# An antibody interface with ubiquitin-related modifier 1

The target, a ubiquitin-related modifier 1 homolog from Paramecium: MKIIVDFGGGLDICFENKKELTLEFEEQQIKMTDLITRLKTLCNPKKLDFFYTQQLRPGILVLINDADWELEDKEEAQLQHNDRVSFISTLHGG

The starting antibody Fv: VH: EVQLQQSGPELVKPGASVKISCKASGYTLTHSLVNWVKQSPEKSLEWIGEMVTLLRKTTYNQNFKAKATLTVDQSSSTAYMQLKSLTSEDSAVYYCARNNFRPSDNPEVDKEVWGTGTTVTVSS VL: DIQMTQSPASLSASVGATVTITCRTSENIGLFLAWYQQRQGKSPQLLVYAADELEDGVPSRFSGSGSGTQYSLKINSLQSEDVARYYCQHGYYHPLTFGGGTQLEIK

The predicted pose of the binder on its target:
Amino acid sequence: MKIIVDFGGGLDICFENKKELTLEFEEQQIKMTDLITRLKTLCNPKKLDFFYTQQLRPGILVLINDADWELEDKEEAQLQHNDRVSFISTLHGG
Amino acid sequence: EVQLQQSGPELVKPGASVKISCKASGYTLTHSLVNWVKQSPEKSLEWIGEMVTLLRKTTYNQNFKAKATLTVDQSSSTAYMQLKSLTSEDSAVYYCARNNFRPSDNPEVDKEVWGTGTTVTVSS
Amino acid sequence: DIQMTQSPASLSASVGATVTITCRTSENIGLFLAWYQQRQGKSPQLLVYAADELEDGVPSRFSGSGSGTQYSLKINSLQSEDVARYYCQHGYYHPLTFGGGTQLEIK
Repeated sequence: MKIIVDFGGGLDICFENKKELTLEFEEQQIKMTDLITRLKTLCNPKKLDFFYTQQLRPGILVLINDADWELEDKEEAQLQHNDRVSFISTLHGG
Repeated sequence: EVQLQQSGPELVKPGASVKISCKASGYTLTHSLVNWVKQSPEKSLEWIGEMVTLLRKTTYNQNFKAKATLTVDQSSSTAYMQLKSLTSEDSAVYYCARNNFRPSDNPEVDKEVWGTGTTVTVSS
Repeated sequence: DIQMTQSPASLSASVGATVTITCRTSENIGLFLAWYQQRQGKSPQLLVYAADELEDGVPSRFSGSGSGTQYSLKINSLQSEDVARYYCQHGYYHPLTFGGGTQLEIK
């Protein structure tokens, strides 16, 4: 399964200044929580606070194929092959 | 050059409303975060709120929830802020500022861009 | 709300000098700090985000540093076009707040 992830609002600084990642999963079924777990392992440890502390940082907007993840069960949302997931910091600062 | 053109100065009476426009020139506001900021005559800056244009999702500073309403017209690439029940304390320069959350082919479009500013003067 | 205290409120320096503006915050805001430049009669412009990242097109003589509750903007080799008012701004949580500003002048 392949997921495309993009970063807005300056979050790319947490991921080696890459604005887009393509992530591969061996599983045929993954949830948003699985994607977030993978992203935490890829995040620069010195900048993890921009992304995740005890939860996804408040003020990060999450889109699944341009739809607010609140419409898709948030952390429990099921992802499909070639889904695009966007993480956008709406907290101003870059 | 990419610019955010704001509507011109407003001289209004207490109790009136104004609607400030913020128009993107040479670029669309489809994938934008549009923030609004008040600059007082004393030059202090206050954040008013933000609009996530794709979703028409707004977040307001609590101090401005009863004062300001943010909207966007994506077809004309124009963000708006309406200020109501104006008093002399609302006399200020108001700015919009835009960040794109999806890169374009033009790096100048991808930078944070501030509007030209709109002076609102509430007469006595 | 996070209080942002800038110092000095104003400063004057010669062309070619190095100047430093400080921003102190009432809470730990990590790296969520930006610096803005506002020339007289103009809109603010972003200089630095994430405490130390330069916005594209900003001259390398500008640099940001700091973490926690104390941050600095440094301008090396001061130029006449750097006359402006400078603001820090936090992006840690809503509401976003700004420092009171620092007016920079050339002697």

The site included an exposed strand surface (the target's Leu61, Leu63 and Ile88), the neighboring acids Asp66 and Asp68, a stretch from Lys47 to Gly59, and the tail from Thr90 to Gly94. Numbering is sequential along each chain, and residues without a heavy-chain or light-chain label are the target's. All structures and binding outcomes here were computed, not measured. Each step modified the template, meaning the best design so far.

## The strand surface and tail

Under heavy-chain Val52Gln + Phe101Ile, predicted affinity fell. Valine had rested against Leu61, which the polar glutamine only grazed. Isoleucine kept phenylalanine's contact with Ile88, but heavy-chain Leu33 lost its own. Poorer cover of this nonpolar surface may explain the decline.

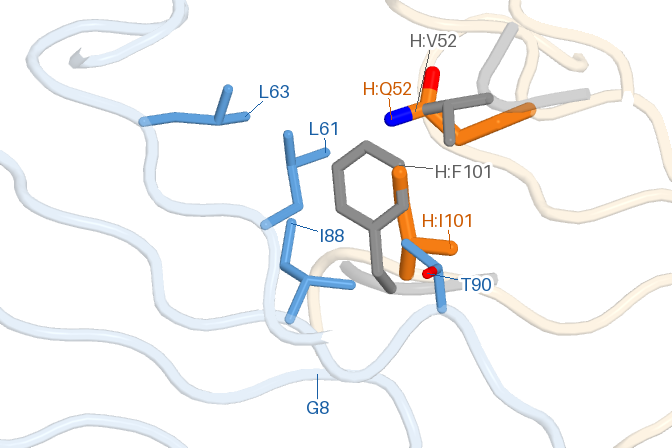
Heavy-chain Val52Gln + Phe101Ile near Leu61, Leu63 and Ile88, with old side chains gray, new ones orange and target residues blue. Here and below, any dashes link polar atoms that lie close in one sampled model; the description keeps to bonds found in a majority of the models.

Heavy-chain Asn99His + light-chain Leu31Glu was likely a wash for predicted binding. Where asparagine had brushed His92, histidine lay against it and hydrogen-bonded to the Gly9 backbone. Glutamate, however, gave up most of leucine's contact with Phe50. Gain and loss may have cancelled, and the template stayed.

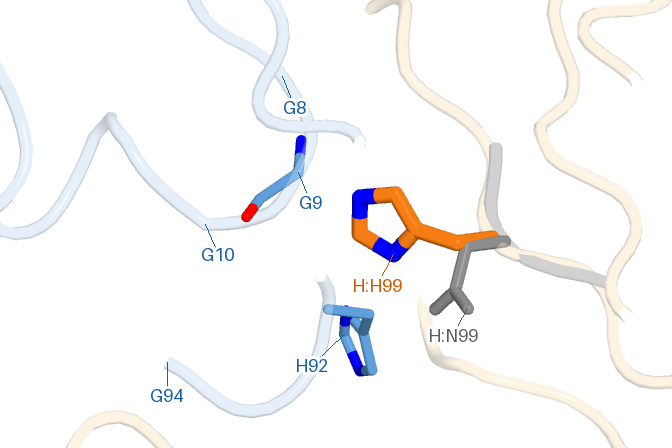
Heavy-chain Asn99His with the target's Gly9 and His92.

In the presence of heavy-chain Arg102Tyr + light-chain Leu96Tyr, modelled binding appeared diminished. Arginine had formed salt bridges with Asp6 and Asp66 and a hydrogen bond to Ser86. Its neutral successor met Leu63 and hydrogen-bonded to Asp66. The light-chain tyrosine traded leucine's His92 contact for Leu91 and a hydrogen bond to Thr90. Either replacement could have been responsible.

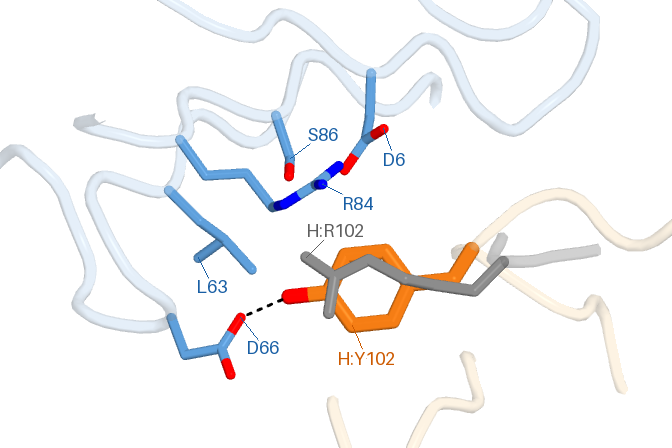
Heavy-chain Arg102Tyr among the target's Asp6, Leu63, Asp66 and Ser86.

## Around Lys47 and Phe50

The light-chain Phe32Thr + Glu53Tyr variant was predicted to bind more tightly, and it became the template. Threonine kept phenylalanine's contacts with Phe50 and Arg57 while releasing Asp49. Tyrosine retained the Ile13 contact and replaced glutamate's salt bridge to Lys47 with packing, plausible for a ring beside lysine's long hydrocarbon stem. Light-chain Tyr92 also settled against Arg57 and Pro58, so the benefit may have involved a wider adjustment.

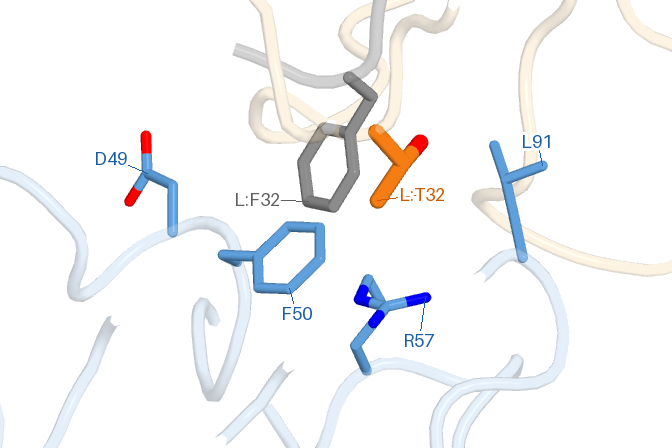
Light-chain Phe32Thr beside the target's Asp49, Phe50 and Arg57.

With light-chain Gly30Trp + Ala34Ile, computed binding came out about equal to the template's, which was retained. Glycine's backbone hydrogen bond with Phe50 gave way to tryptophan lying against Asp49 and Thr53. Isoleucine skimmed the tail, where alanine had made no steady contact. The extra bulk brought no evident net gain.

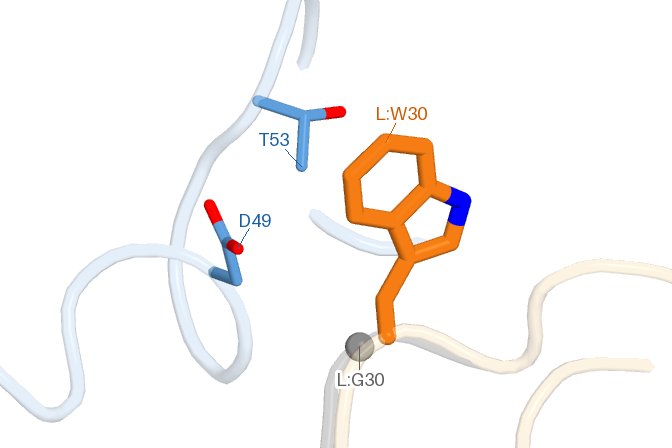
Light-chain Gly30Trp with the target's Asp49 and Thr53.

Under heavy-chain Phe101Tyr + light-chain Leu31Phe, predicted affinity held about level. Tyrosine covered Leu63 and Ile88 just as phenylalanine had, suggesting room for a hydroxyl. The light-chain ring kept leucine's Lys47 contact and added Asp49, without displacing the template.

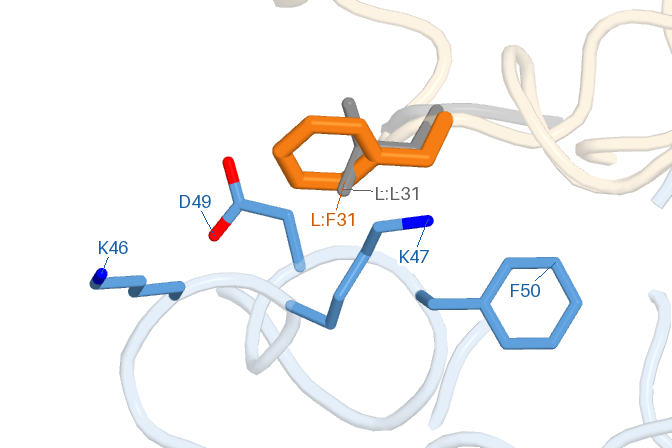
Light-chain Leu31Phe near the target's Lys47, Asp49 and Phe50.

## The acidic patch and Lys19

Heavy-chain Leu55Tyr + light-chain Asp52Asn was likely a setback for predicted binding. Tyrosine met Leu63 and hydrogen-bonded to Asp68, both of which leucine had only brushed. Asparagine reduced aspartate's salt bridge with Lys47 to a hydrogen bond. The lost charge pairing may have mattered, or the ring may have been too bulky.

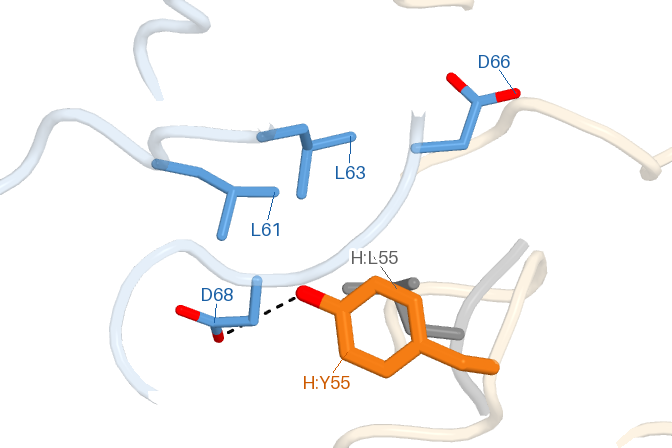
Heavy-chain Leu55Tyr near the target's Leu63, Asp66 and Asp68.

In the presence of heavy-chain Lys57Ile + Pro103Ile, modelled binding appeared weakened. Lysine's salt bridge with Asp68 became a nonpolar contact against a carboxylate, usually a poor exchange. The other isoleucine kept proline's Lys19 contact and reached Glu20, though removing proline may also have loosened the loop.

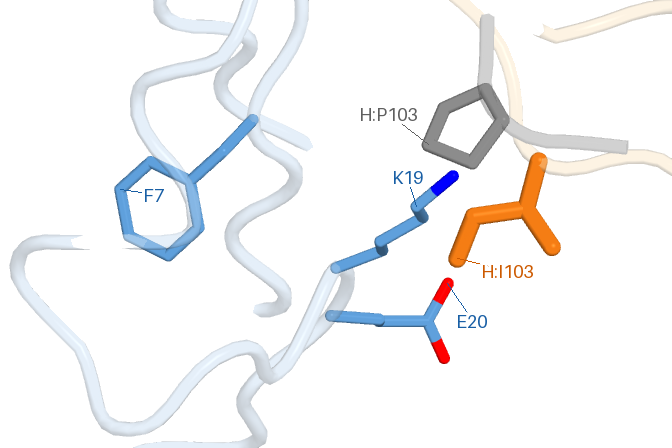
Heavy-chain Pro103Ile beside the target's Lys19 and Glu20.

The heavy-chain Arg102Lys + Pro103Ala variant was predicted to bind about as tightly as the template, which stayed. Alanine preserved the Lys19 contact, but lysine found no steady partner in place of arginine's salt bridges to Asp6 and Asp66. Those bridges thus seemed dispensable here, perhaps because exposed charges are already well served by water.

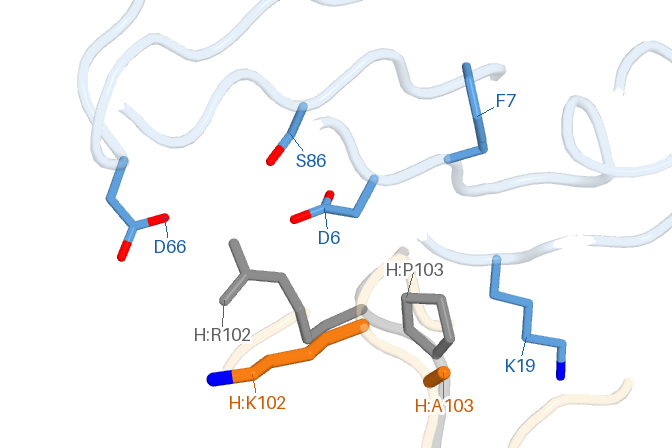
Heavy-chain Arg102Lys + Pro103Ala with the target's Asp6, Lys19 and Asp66.

## Arg57 and the tail

With light-chain Gln89Ile + Tyr92Met, computed binding came out stronger, and both replacements were carried forward. Isoleucine, like glutamine, made only light contact with Leu91, and also brushed His92. Methionine kept the Arg57 contact and the backbone hydrogen bond with Gly59, but lost tyrosine's Pro58 contact and hydrogen bond to Thr53. The contacts did not explain the gain, although a less polar neighbor may have suited Leu91.

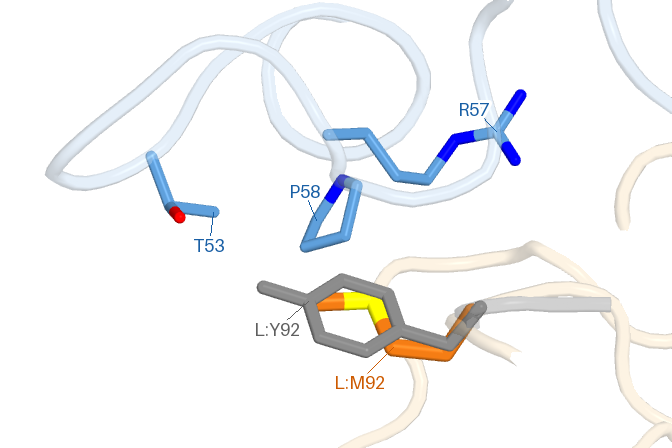
Light-chain Tyr92Met near the target's Thr53, Arg57 and Pro58.

Under heavy-chain Glu112Leu + light-chain Ala34Gln, predicted affinity dropped. Leucine, like glutamate, only skimmed the tail. Glutamine pressed closer to His92 than alanine had and hydrogen-bonded to the Leu91 backbone. Meanwhile, light-chain Tyr49 lost Ile13, light-chain Ala50 lost Phe50, and heavy-chain Asp110 lost its salt bridge to Lys19, suggesting a local gain at the expense of the surrounding fit.

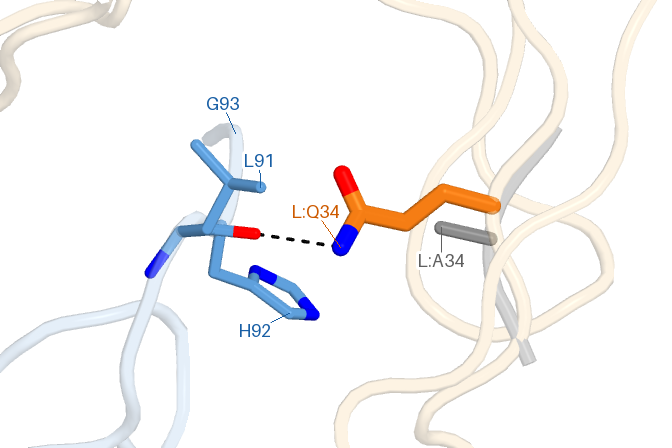
Light-chain Ala34Gln with the target's Leu91, His92 and Gly93.

## Leu63, Asp68 and Leu91

Heavy-chain Leu55Lys + Glu112Ser was likely a loss for predicted binding. Leucine had by now rested against Leu63 and Asp68. Lysine gave up both and merely grazed Asp66, forming no salt bridge despite the nearby acids. Serine kept only a faint His92 contact from glutamate's loose association with the tail.

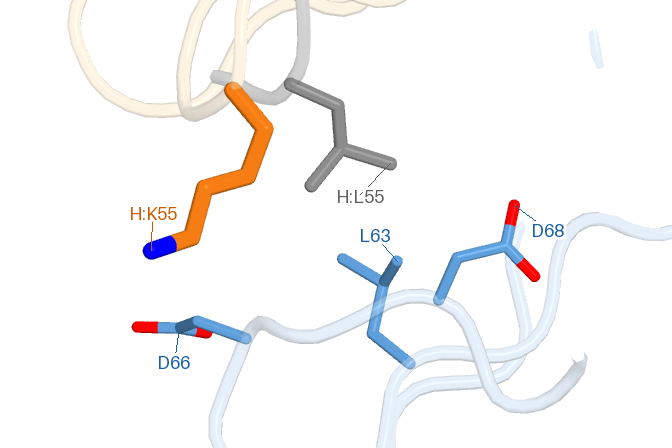
Heavy-chain Leu55Lys near the target's Leu63, Asp66 and Asp68.

In the presence of heavy-chain Leu55Ile + light-chain Leu96Phe, modelled binding appeared enhanced, making this the new template. Isoleucine touched Leu63 and Asp68 more lightly than leucine had, while phenylalanine maintained the Leu91 contact. A broader nonpolar face may have suited Leu91, without the hydroxyl that tyrosine had brought to that position, but neither replacement was tested alone.

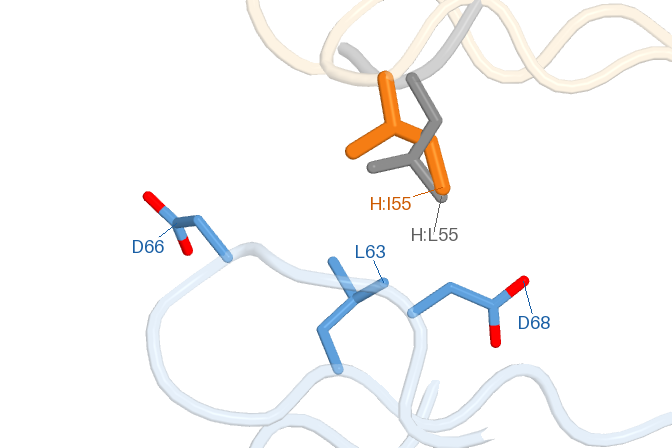
Heavy-chain Leu55Ile beside the target's Leu63, Asp66 and Asp68.

The heavy-chain Leu33Val + light-chain Gly91Ala variant was predicted to bind about as well as the template and was not adopted. The shorter valine kept Thr90 but lost Ile88. Alanine preserved glycine's backbone hydrogen bond to Arg57 and added contact with Leu91, possibly offsetting that loss.

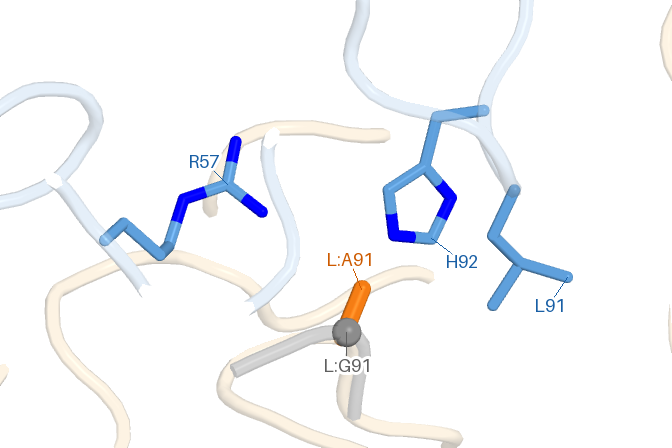
Light-chain Gly91Ala with the target's Arg57, Leu91 and His92.

With heavy-chain Ile55Glu + Phe101Leu, computed binding came out far weaker. Where isoleucine had sat lightly, glutamate hydrogen-bonded to the Asp68 backbone but brought its negative charge close to that residue's own. Leucine kept the Ile88 contact, while heavy-chain Arg102 lost its Ser86 hydrogen bond and approached the like-charged Arg84. Repulsion was a plausible cause, with the missing aromatic ring perhaps contributing.

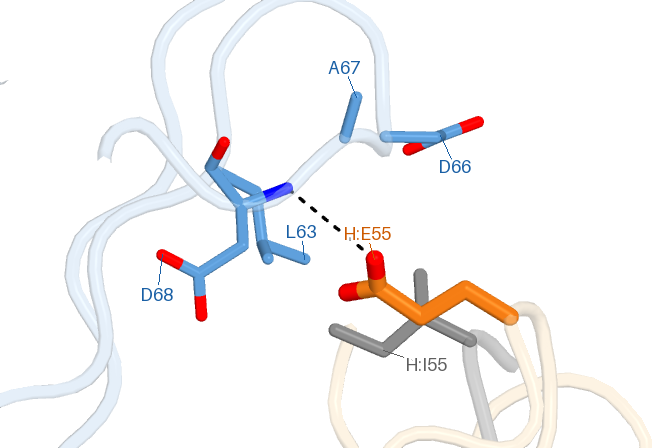
Heavy-chain Ile55Glu near the target's Leu63, Asp66 and Asp68.

## The whole interface

The best design carried heavy-chain Leu55Ile and light-chain Phe32Thr + Glu53Tyr + Gln89Ile + Tyr92Met + Leu96Phe. It was predicted to bind far better than the starting antibody, with a confidently modelled interface.

Its sequence: VH: EVQLQQSGPELVKPGASVKISCKASGYTLTHSLVNWVKQSPEKSLEWIGEMVTLIRKTTYNQNFKAKATLTVDQSSSTAYMQLKSLTSEDSAVYYCARNNFRPSDNPEVDKEVWGTGTTVTVSS VL: DIQMTQSPASLSASVGATVTITCRTSENIGLTLAWYQQRQGKSPQLLVYAADYLEDGVPSRFSGSGSGTQYSLKINSLQSEDVARYYCIHGMYHPFTFGGGTQLEIK

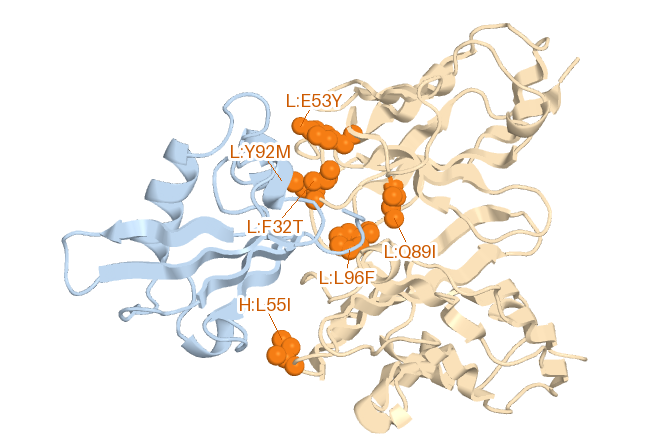
The whole final complex, with the target pale blue, the binder pale orange and side chains that differ from the start as orange spheres.

Because replacements came in pairs, preferences at single positions remained inferences. On the light chain, the predictions favored nonpolar side chains around the target's Leu91 (light-chain Ile89 and Phe96), a flexible one along Arg57 (light-chain Met92), a small one beside Phe50 (light-chain Thr32), and a ring against Ile13 and Lys47 (light-chain Tyr53). Backbone hydrogen bonds to Phe50, Arg57 and Gly59 accompanied this packing.

On the heavy chain, they favored nonpolar cover for Leu61 (heavy-chain Val52), an aromatic ring over Ile88 (heavy-chain Phe101, or tyrosine), and a branched aliphatic residue at heavy-chain position 55. They also favored keeping heavy-chain Lys57 paired with Asp68, light-chain Asp52 paired with Lys47, and heavy-chain Glu112 near the tail. Heavy-chain position 102 tolerated arginine or lysine.

The predictions argued against charged or aromatic side chains at heavy-chain position 55, above all an acid beside Asp68, and against trading nonpolar cover or those charge pairs for extra hydrogen bonds or bulk.